An antibody Fv against a Bacillota head-tail adaptor protein

A glycine flanked by two asparagines marks a small turn at one side of the binding site on this head-tail adaptor protein from Bacillota. The rest of the site lies mostly on β-strands. Structures and outcomes alike are computed here, and no binding has been measured.

Target sequence: MAKKIYDKPIIVQKIDEDTEKWKSIYTLHANVNKTRQGEEYLSAGAIQSKNKLTFEVRYFKKIEDIELNTQLYRILFNGNIYDIHDYDDYRYEHKNVRLLGVSQ

Starting Fv: VH: QVQLLESGGKLVKPGGSLRLSCAASGFTFSDYAMIWIRQAPGKGLEWISYIVDDEGGPIYADSLMGRFTISRDNAKNSLYLQMNSLRTEDTAVYYCARPTAVVFNPKLSEDDQAHWGQGTLVTVSS VL: DIVMTQSPLSLPVTPGEPASISCRSSQSLLALNGNNFLEWYLQKPGQSPQLLIYLASNRLSGVPDRFSGSGSGTDFTLKISRVEAEDAGVYYCMQVYNFPLTFGGGTKVEIK

Predicted complex (target, then binder):
């Protein structure tokens, strides 16, 4: 199998609930891919078009907090903010984590 | 008032090593990303590295990867740059900086403004 | 890498006259939210760089209103409406859109 390359820098932010400011907390190297569910579709009579990316990073213990708290975190990449819609620790092996990011 | 003060710049022989320090004050250091930038004599600005307080590690300019290591000590409000295998091309003034936090918010507060230190000169020469 | 190209390289200016500095990026700096991730810095002789303009057009508090930034996408301009002696130095644009962070080559403004 081809080796994955984790070469794209991303910034993970967490909201500080006391100040309501987003703070950068992680600088991670990610394998970044487009999600090929990316056809436009109608929703309530409107066209929805959002950039969806998967961000795969190396597992570390503190990243587990994202799984049940995705609304407290977001990803900055290439000048854009991505909300986290999914967290996937493949087979719970604690090697890599895939985050589904949807652009704002 | 935000202050950044670099130190440790001196004359070093090629192949040598040097550690630069940056003392920060006037802001909550642990809340901010930090960067190193350098400027060769008579030349423009070159970004070197970027760090937040995290588990994932810092980001480096590709040409410098493996020779330079950025680190921080939030308890001491200090940023560091470890430089190994120095070359004459590394001769420059090295600045530490708190970058603009523009990526968070299109409106800046005074706490989000970029600030640069005065720089420290590293000379690599035989 | 995003290449930032500034022009002119040198700009001699008579006091009281306007100055205009161009910065062009090899890729668009315009994000989906409409922000342009470009900054302007001034490095006065013997000093470290100081931020003047963020998000292409927003002037920092304390920066004189004779400085203005404009442009979008790949083409950006810094204007000084009436140059003063204290404005002498090297002006740099910097993109903060993606890594590696990159600077323009600089424009030296000299007072004639």
């Amino acid at each position: 199998m081809a080796k994955k390359i984790y070469d794209k820098p991303i910034i993970v932010q967490k909201i500080d609930e006391d100040t309501e400011k987003w703070k950068s907390i992680y600088t991670l190297h990610a394998n970044v891919n487009k999600t090929r569910q990316g056809e436009e579709y109608l929703s309530a009579g409107a066209i929805q078009s959002k950039n969806k990316l998967t961000f795969e990073v190396r597992y570390f213990k503190k990243i587990e907090d994202i799984e049940l708290n995705t609304q407290l975190y977001r990803i900055l990449f290439n000048g854009n903010i991505y909300d986290i819609h999914d967290y996937d620790d493949y087979r719970y092996e604690h090697k890599n984590v895939r985050l589904l990011g949807v652009s704002q | 008032q935000v202050q950044l003060l670099e130190s440790g710049g001196k004359l070093v022989k090629p192949g040598g090593s040097l550690r630069l320090s940056c003392a920060a004050s006037g802001f909550t250091f642990s809340d901010y990303a930090m960067i190193w930038i350098r400027q060769a004599p008579g030349k423009g600005l070159e970004w070197i590295s970027y760090i937040v307080d995290d588990e994932g590690g810092p980001i480096y300019a590709d040409s410098l990867m493996g020779r330079f290591t950025i680190s921080r000590d939030n308890a001491k409000n200090s940023l560091y740059l470890q430089m190994n295998s120095l070359r004459t091309e590394d001769t420059a003034v090295y600045y530490c900086a708190r970058p603009t936090a523009v990526v968070f918010n299109p409106k800046l507060s005074e706490d989000d403004q970029a600030h640069w230190g005065q720089g420290t000169l590293v000379t690599v020469s035989s | 890498d995003i290449v930032m190209t500034q022009s002119p390289l040198s700009l001699p200016v008579t006091p009281g006259e306007p100055a205009s500095i161009s910065c062009r990026s090899s890729q668009s700096l315009l994000a989906l939210n409409g922000n342009n991730f470009l900054e302007w810095y001034l490095q006065k002789p013997g000093q470290s760089p100081q931020l003047l303009i963020y998000l292409a057009s927003n002037r920092l508090s304390g920066v004189p209103d004779r400085f203005s930034g404009s442009g979008s996408g790949t083409d950006f301009t810094l204007k000084i409406s009436r140059v003063e002696a204290e404005d002498a130095g090297v002006y740099y644009c910097m993109q903060v859109y993606n890594f590696p962070l990159t600077f323009g080559g600089g424009t030296k403004v000299e007072i004639k």

Residues are numbered sequentially along each chain. In the starting model, light-chain CDR-L1 and CDR-L3 meet the target turn at Asn78, Gly79 and Asn80. Heavy-chain CDR-H2 lies along target Ser24 to Thr27, while CDR-H3 reaches target Lys21, Arg74 and Leu76. Each design is made from, and compared with, the template, meaning the best sequence up to that point.

Design 1. Heavy-chain Asp53Ser/Gly56Asn, in CDR-H2, is predicted to weaken binding greatly. In the template, Asp53 only grazes target Ile25, and Gly56 brushes target Thr27 and Leu28. The variant cannot be placed reliably. Such light contacts hardly explain the loss; the loop may depend on glycine's flexibility or on the aspartate, but their effects are not separated.

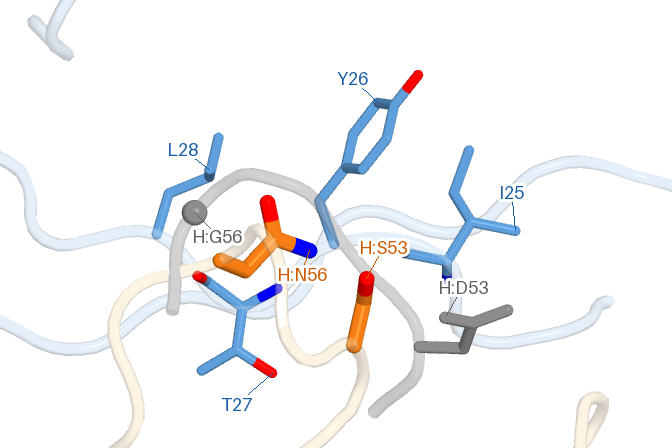
Heavy-chain Asp53Ser/Gly56Asn overlaid on the template pose near target Ile25 to Leu28, with old side chains gray, new ones orange and target residues blue. Throughout, dashed lines are the polar contacts of just the one model drawn; only those that persist from model to model count as bonds in the text.

Design 2. With heavy-chain Asp112Arg, in CDR-H3, predicted binding weakens sharply. Asp112 forms a salt bridge with target Lys21, whereas the arginine variant finds no dependable binding position. Reversing the charge plausibly turns an attraction into a repulsion and adds bulk as well.

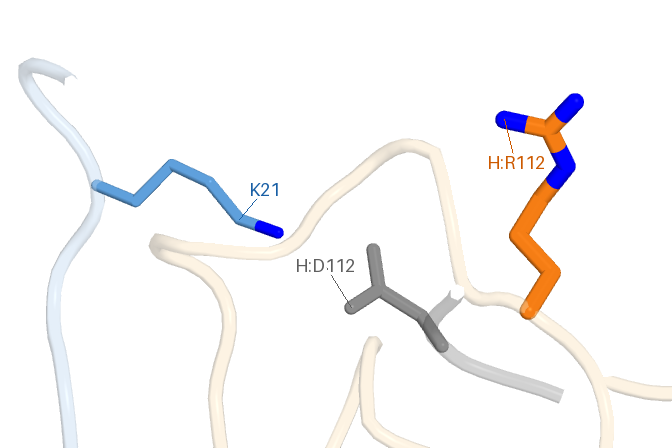
Heavy-chain Asp112Arg overlaid on the template pose beside target Lys21.

Design 3. Heavy-chain Asp54Trp/Phe104Leu is predicted to weaken binding substantially. Asp54, in CDR-H2, rests against target Tyr26 and Thr27 and hydrogen-bonds to the latter, including its backbone; tryptophan makes no lasting contact. In CDR-H3, Leu104 keeps the phenylalanine's contact with target Leu76 but loses the hydrogen bond from its own backbone to target Arg74. Polar anchoring is thus lost in both loops, and either replacement could be responsible.

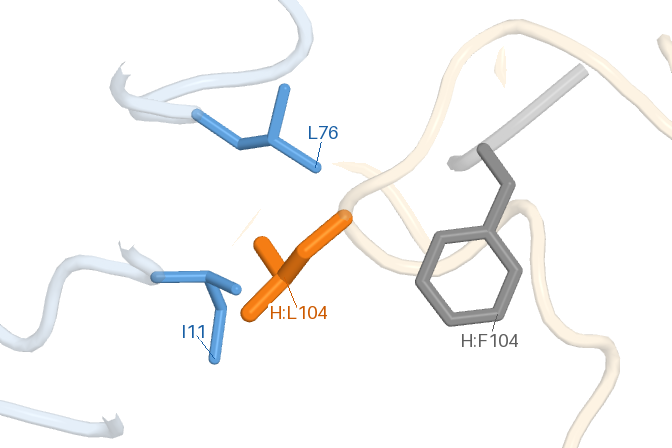
Heavy-chain Phe104Leu near target Ile11 and Leu76, with the template overlaid on the variant pose.

Design 4. Heavy-chain Val103Gln with light-chain Asn98Ser is predicted to strengthen binding, and this design becomes the template. In CDR-H3, Val103 has no consistent target contact, while the longer, polar glutamine just reaches target Arg74 and Leu76. In CDR-L3, Ser98 stays against target Asn78 but gives up the asparagine's hydrogen bond. Elsewhere, heavy-chain Tyr50 gains contact with target Thr27, the heavy-chain Gly57 backbone hydrogen-bonds to that threonine, and heavy-chain Glu55 leaves target Phe60. The gain may reflect better seating of CDR-H2 and cannot be assigned to either replacement alone.

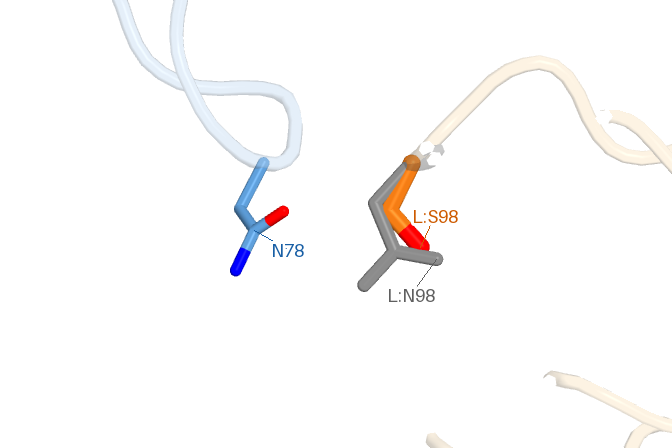
Light-chain Asn98Ser beside target Asn78.

Design 5. Heavy-chain Pro58Ala, in CDR-H2, is predicted to strengthen binding and is carried forward in the template. Pro58 only skims target Thr27 and His29, whereas the Ala58 backbone hydrogen-bonds to Thr27. Alanine has the amide hydrogen that proline lacks and restrains the loop less, which may allow this fit. The Fv also repositions: heavy-chain Asp53 now meets target Lys23 and bonds to the target Ser24 backbone through its side chain and main chain. In exchange, heavy-chain Val52 loses its contact with Thr27, and heavy-chain Gly57 its hydrogen bonds there.

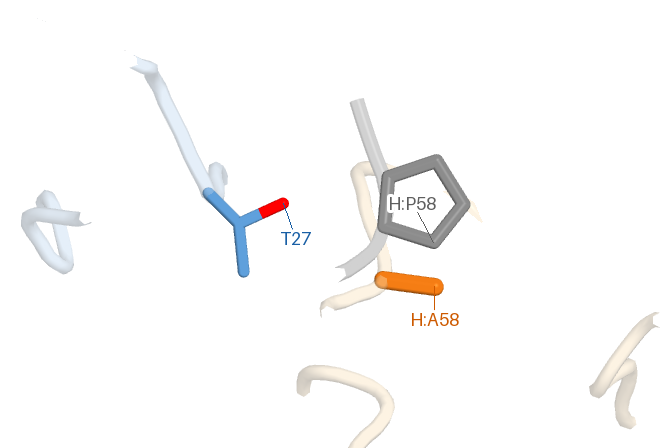
Heavy-chain Pro58Ala beside target Thr27.

Design 6. Heavy-chain Gln103Tyr with light-chain Tyr97Phe leaves predicted binding about the same, and the template is retained. The Gln103 backbone, which in the current pose hydrogen-bonds to target Arg74, gives way to a tyrosine with no persistent contact. In CDR-L3, Phe97 lacks the hydroxyl that bonds to the target Asn78 backbone, but still covers Asn78 and Gly79 and keeps the main-chain bond to Gly79. The lost bonds appear dispensable in this combination.

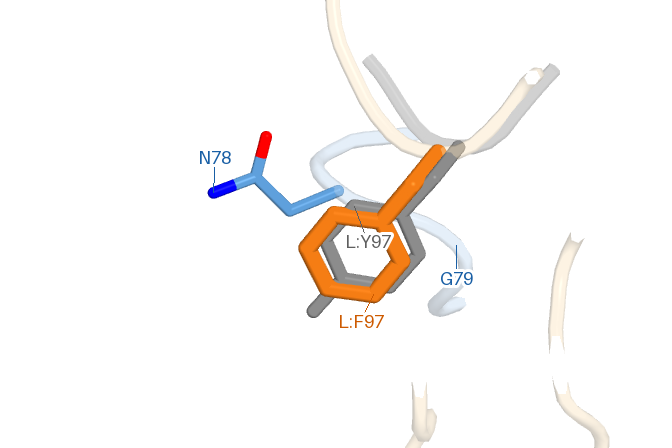
Light-chain Tyr97Phe beside target Asn78 and Gly79.

Design 7. Heavy-chain Tyr32Gln, in CDR-H1, makes no appreciable difference to predicted binding and is not kept. Neither residue engages the target consistently, which probably explains why a neutral polar side chain can stand in for the ring.

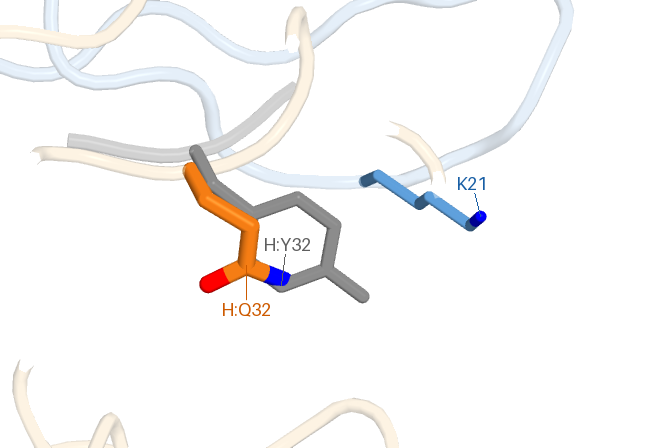
Heavy-chain Tyr32Gln with nearby target Lys21.

Design 8. Light-chain Tyr97Phe on its own is predicted to leave binding essentially unchanged, so tyrosine stays. The ring still lies against target Asn78 and Gly79, although this model lacks the main-chain bond to Gly79 as well as the hydroxyl bond. Ring contact seems to matter more than hydrogen bonding here, perhaps because a glycine offers a flat, exposed stretch of backbone.

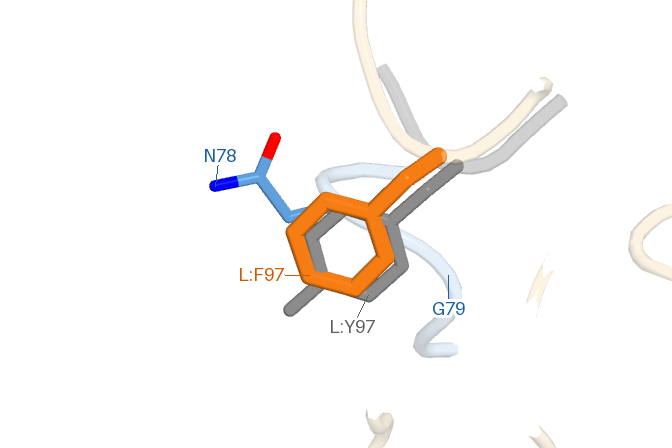
Light-chain Tyr97Phe with target Asn78 and Gly79.

Design 9. Heavy-chain Val52Tyr, in CDR-H2, is predicted to weaken binding severely. Val52 nestles against target Ser24, Ile25 and Tyr26, but with tyrosine the model yields no trustworthy complex. A compact nonpolar side chain apparently suits this spot, and a large ring may hold the loop away from the strand.

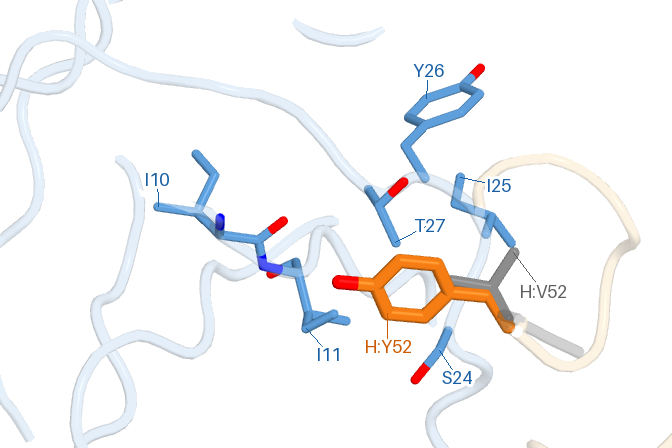
Heavy-chain Val52Tyr overlaid on the template pose near target Ile10, Ile11 and Ser24 to Thr27.

Design 10. For light-chain Tyr97Asp, the prediction is much weaker binding. Tyrosine covers and hydrogen-bonds to target Asn78 and Gly79, while the aspartate variant has no well-defined placement. Unlike phenylalanine, aspartate removes the ring, and it probably brings a poorly compensated charge close to the backbone carbonyls of the turn.

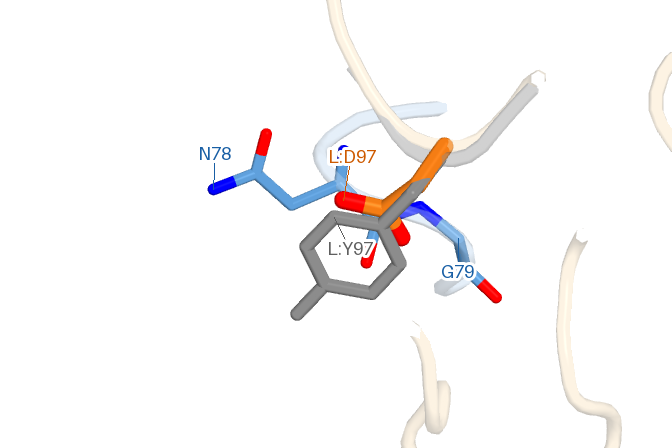
Light-chain Tyr97Asp overlaid on the template pose beside target Asn78 and Gly79.

Design 11. Light-chain Tyr97Gln is also predicted to weaken binding greatly. The tyrosine's hold on target Asn78 and Gly79 again gives way to an uncertain complex. Glutamine is neutral and can hydrogen-bond, so charge alone cannot account for the behavior of this position. The missing aromatic surface is the likelier common cause.

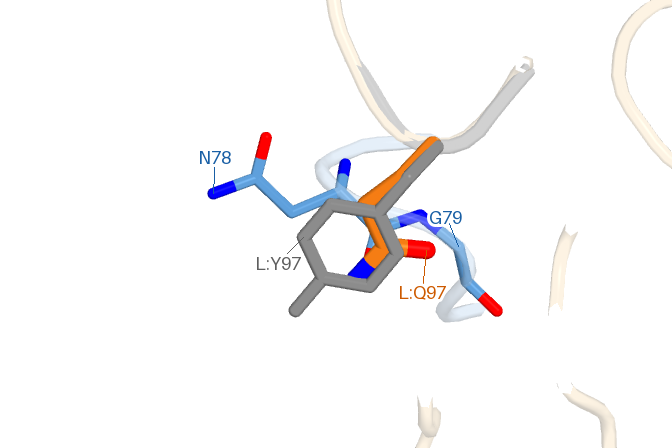
Light-chain Tyr97Gln overlaid on the template pose beside target Asn78 and Gly79.

Design 12. Light-chain Phe99Leu, in CDR-L3, produces a large predicted weakening of binding. Phe99 sits on the nonpolar pair of target Pro9 and Ile11, whereas leucine touches target His29 as the Fv moves. Heavy-chain Ile59 also loses Pro9, and heavy-chain Phe104 picks up Ile11. Hydrophobicity alone appears insufficient; the breadth of the ring may be needed to seat the Fv on this patch.

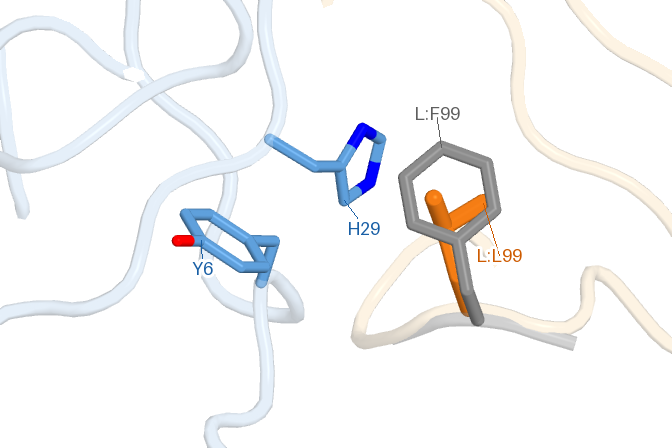
Light-chain Phe99Leu near target Tyr6 and His29, with the template overlaid on the variant pose.

Design 13. Heavy-chain Gln103Pro, in CDR-H3, is predicted to weaken binding markedly. The backbone hydrogen bond to target Arg74 disappears, proline makes no regular contact, and the Fv adopts a different position. Tyrosine loses the same bond without an evident penalty in design 6, so proline's constraint on loop shape is the more plausible explanation.

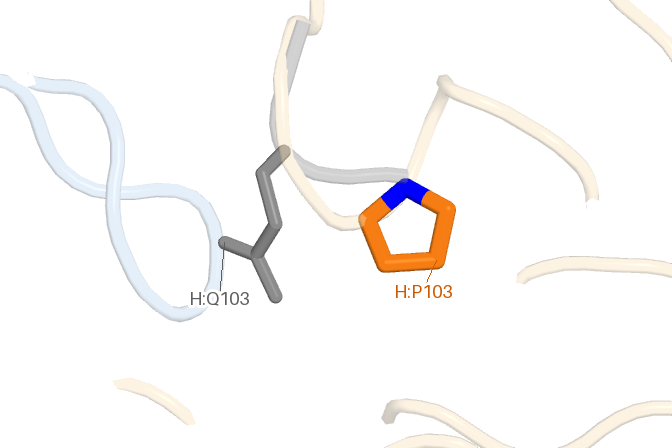
Heavy-chain Gln103Pro, with the template overlaid on the variant pose and no target residue close enough to be drawn.

Design 14. Heavy-chain Asp54Ser with light-chain Tyr97Phe is predicted to bind about as well as the template, which stays in place. In this pose Asp54 has only glancing contact with target Ser24 and Ile25. Serine adds a hydrogen bond to the Ser24 backbone, but neighboring heavy-chain Asp53 loses its main-chain bond to that residue, so the changes may offset each other. Phe97 keeps its ring against target Asn78 and Gly79 without the tyrosine's hydrogen bonds.

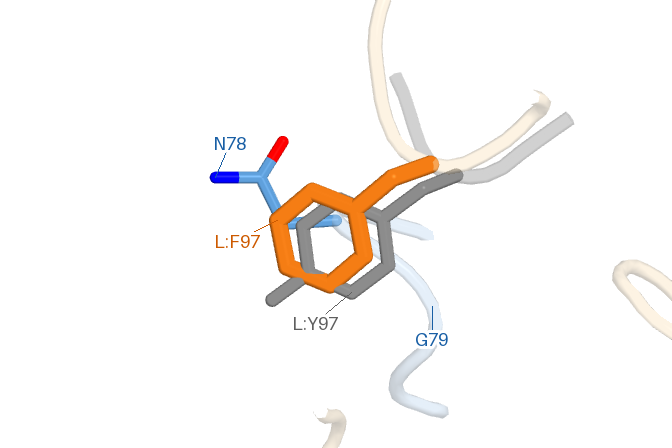
Light-chain Tyr97Phe next to target Asn78 and Gly79.

Design 15. Heavy-chain Ser109Thr with light-chain Tyr97Phe neither strengthens nor weakens predicted binding noticeably, and is not adopted. Position 109, in CDR-H3, has no stable target contact with either residue. Phe97 loses the hydroxyl bond but retains the ring contacts and the main-chain bond to target Gly79. On the heavy chain, the salt bridge to target Lys23 passes from Asp31 to Asp53, which loses its close packing with Lys23 and its main-chain bond to target Ser24. Heavy-chain Glu55 pairs with target Lys62, and heavy-chain Val52 reaches target Thr27. These peripheral charge pairings seem interchangeable.

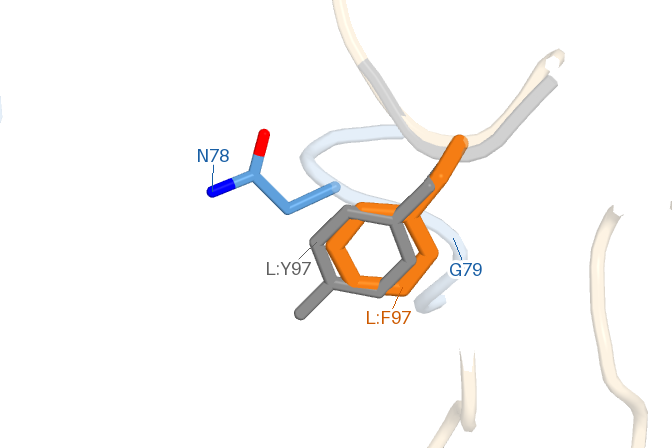
Light-chain Tyr97Phe alongside target Asn78 and Gly79.

Design 16. Heavy-chain Tyr32Glu/Val52Ser is predicted to weaken binding substantially. Tyr32 has no sustained contact, whereas Val52 lies against target Ser24 to Tyr26, and the variant cannot be positioned with assurance. Serine may offer too little nonpolar surface for the strand. Position 32 accepts glutamine, which points toward position 52, but an effect of the added negative charge cannot be excluded.

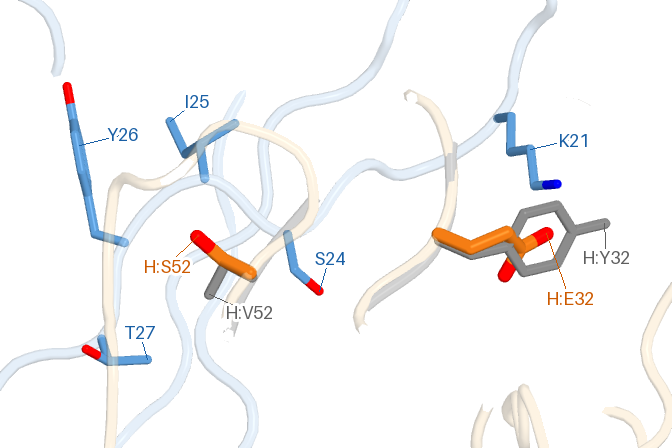
Heavy-chain Tyr32Glu/Val52Ser overlaid on the template pose near target Lys21 and Ser24 to Thr27.

Design 17. Heavy-chain Gln103Tyr with light-chain Tyr97Gln gives much weaker predicted binding. The template engages target Arg74 through the Gln103 backbone and target Asn78 and Gly79 through Tyr97, but no reliable complex emerges for the variant. Tyr97Gln alone has a comparable effect and Gln103Tyr is tolerated alongside Phe97, so loss of the light-chain ring is the probable cause.

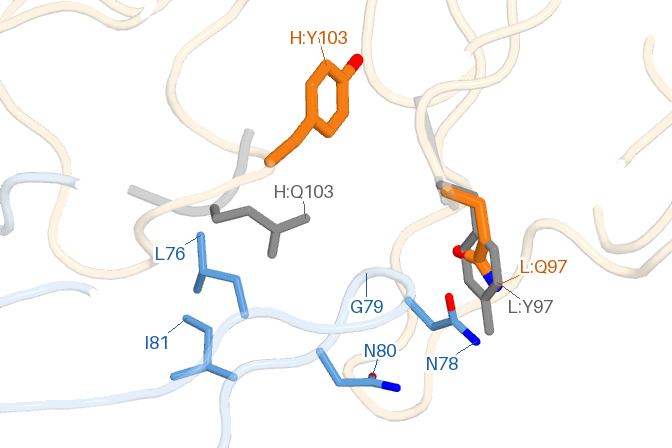
Heavy-chain Gln103Tyr and light-chain Tyr97Gln overlaid on the template pose near target Leu76 and Asn78 to Ile81.

The best overall is design 5, which carries heavy-chain Pro58Ala/Val103Gln and light-chain Asn98Ser. It is predicted to bind much more strongly than the starting Fv, although the modelled interface is only moderately certain.

Final Fv: VH: QVQLLESGGKLVKPGGSLRLSCAASGFTFSDYAMIWIRQAPGKGLEWISYIVDDEGGAIYADSLMGRFTISRDNAKNSLYLQMNSLRTEDTAVYYCARPTAVQFNPKLSEDDQAHWGQGTLVTVSS VL: DIVMTQSPLSLPVTPGEPASISCRSSQSLLALNGNNFLEWYLQKPGQSPQLLIYLASNRLSGVPDRFSGSGSGTDFTLKISRVEAEDAGVYYCMQVYSFPLTFGGGTKVEIK

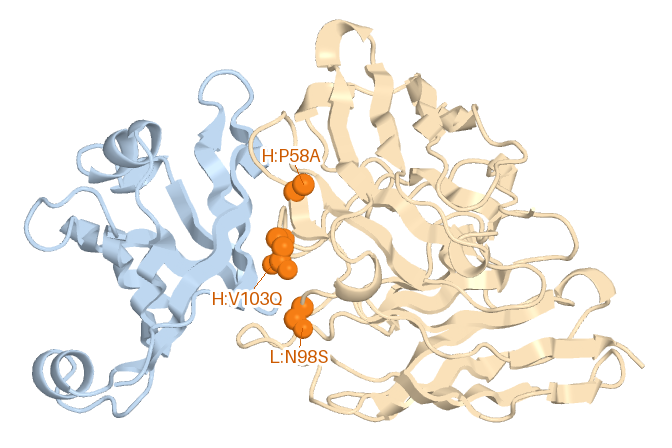
The whole final complex, with the target pale blue, the Fv pale orange and side chains that differ from the start as orange spheres.

The predictions favor a binder with aromatic rings at light-chain positions 97 and 99. Tyrosine or phenylalanine serves at 97, over target Asn78 and Gly79, and phenylalanine at 99, over target Pro9 and Ile11. Light-chain Ala31, Leu32 and Phe37 surround the turn, and heavy-chain Tyr50 and Ile59 share the nonpolar patch, though none of these is varied. Along target Ser24 to Thr27, the models favor compact, nonpolar valine at heavy-chain 52 and alanine over proline at heavy-chain 58, with Asp53 and the Ala58 backbone supplying hydrogen bonds. Heavy-chain Gln103 and light-chain Ser98 are favored as a pair, and acidic residues suit the target's lysines at 21 and 23.

The replacements to avoid, on these predictions, are aspartate or glutamine at light-chain 97, leucine at light-chain 99, a bulky ring at heavy-chain 52 and proline at heavy-chain 103. Arginine at heavy-chain 112 is also disfavored, although the aspartate's salt bridge is evident only in the earlier pose. The heavy-chain pairs Asp53Ser/Gly56Asn, Asp54Trp/Phe104Leu and Tyr32Glu/Val52Ser are disfavored as combinations, with their individual effects unresolved.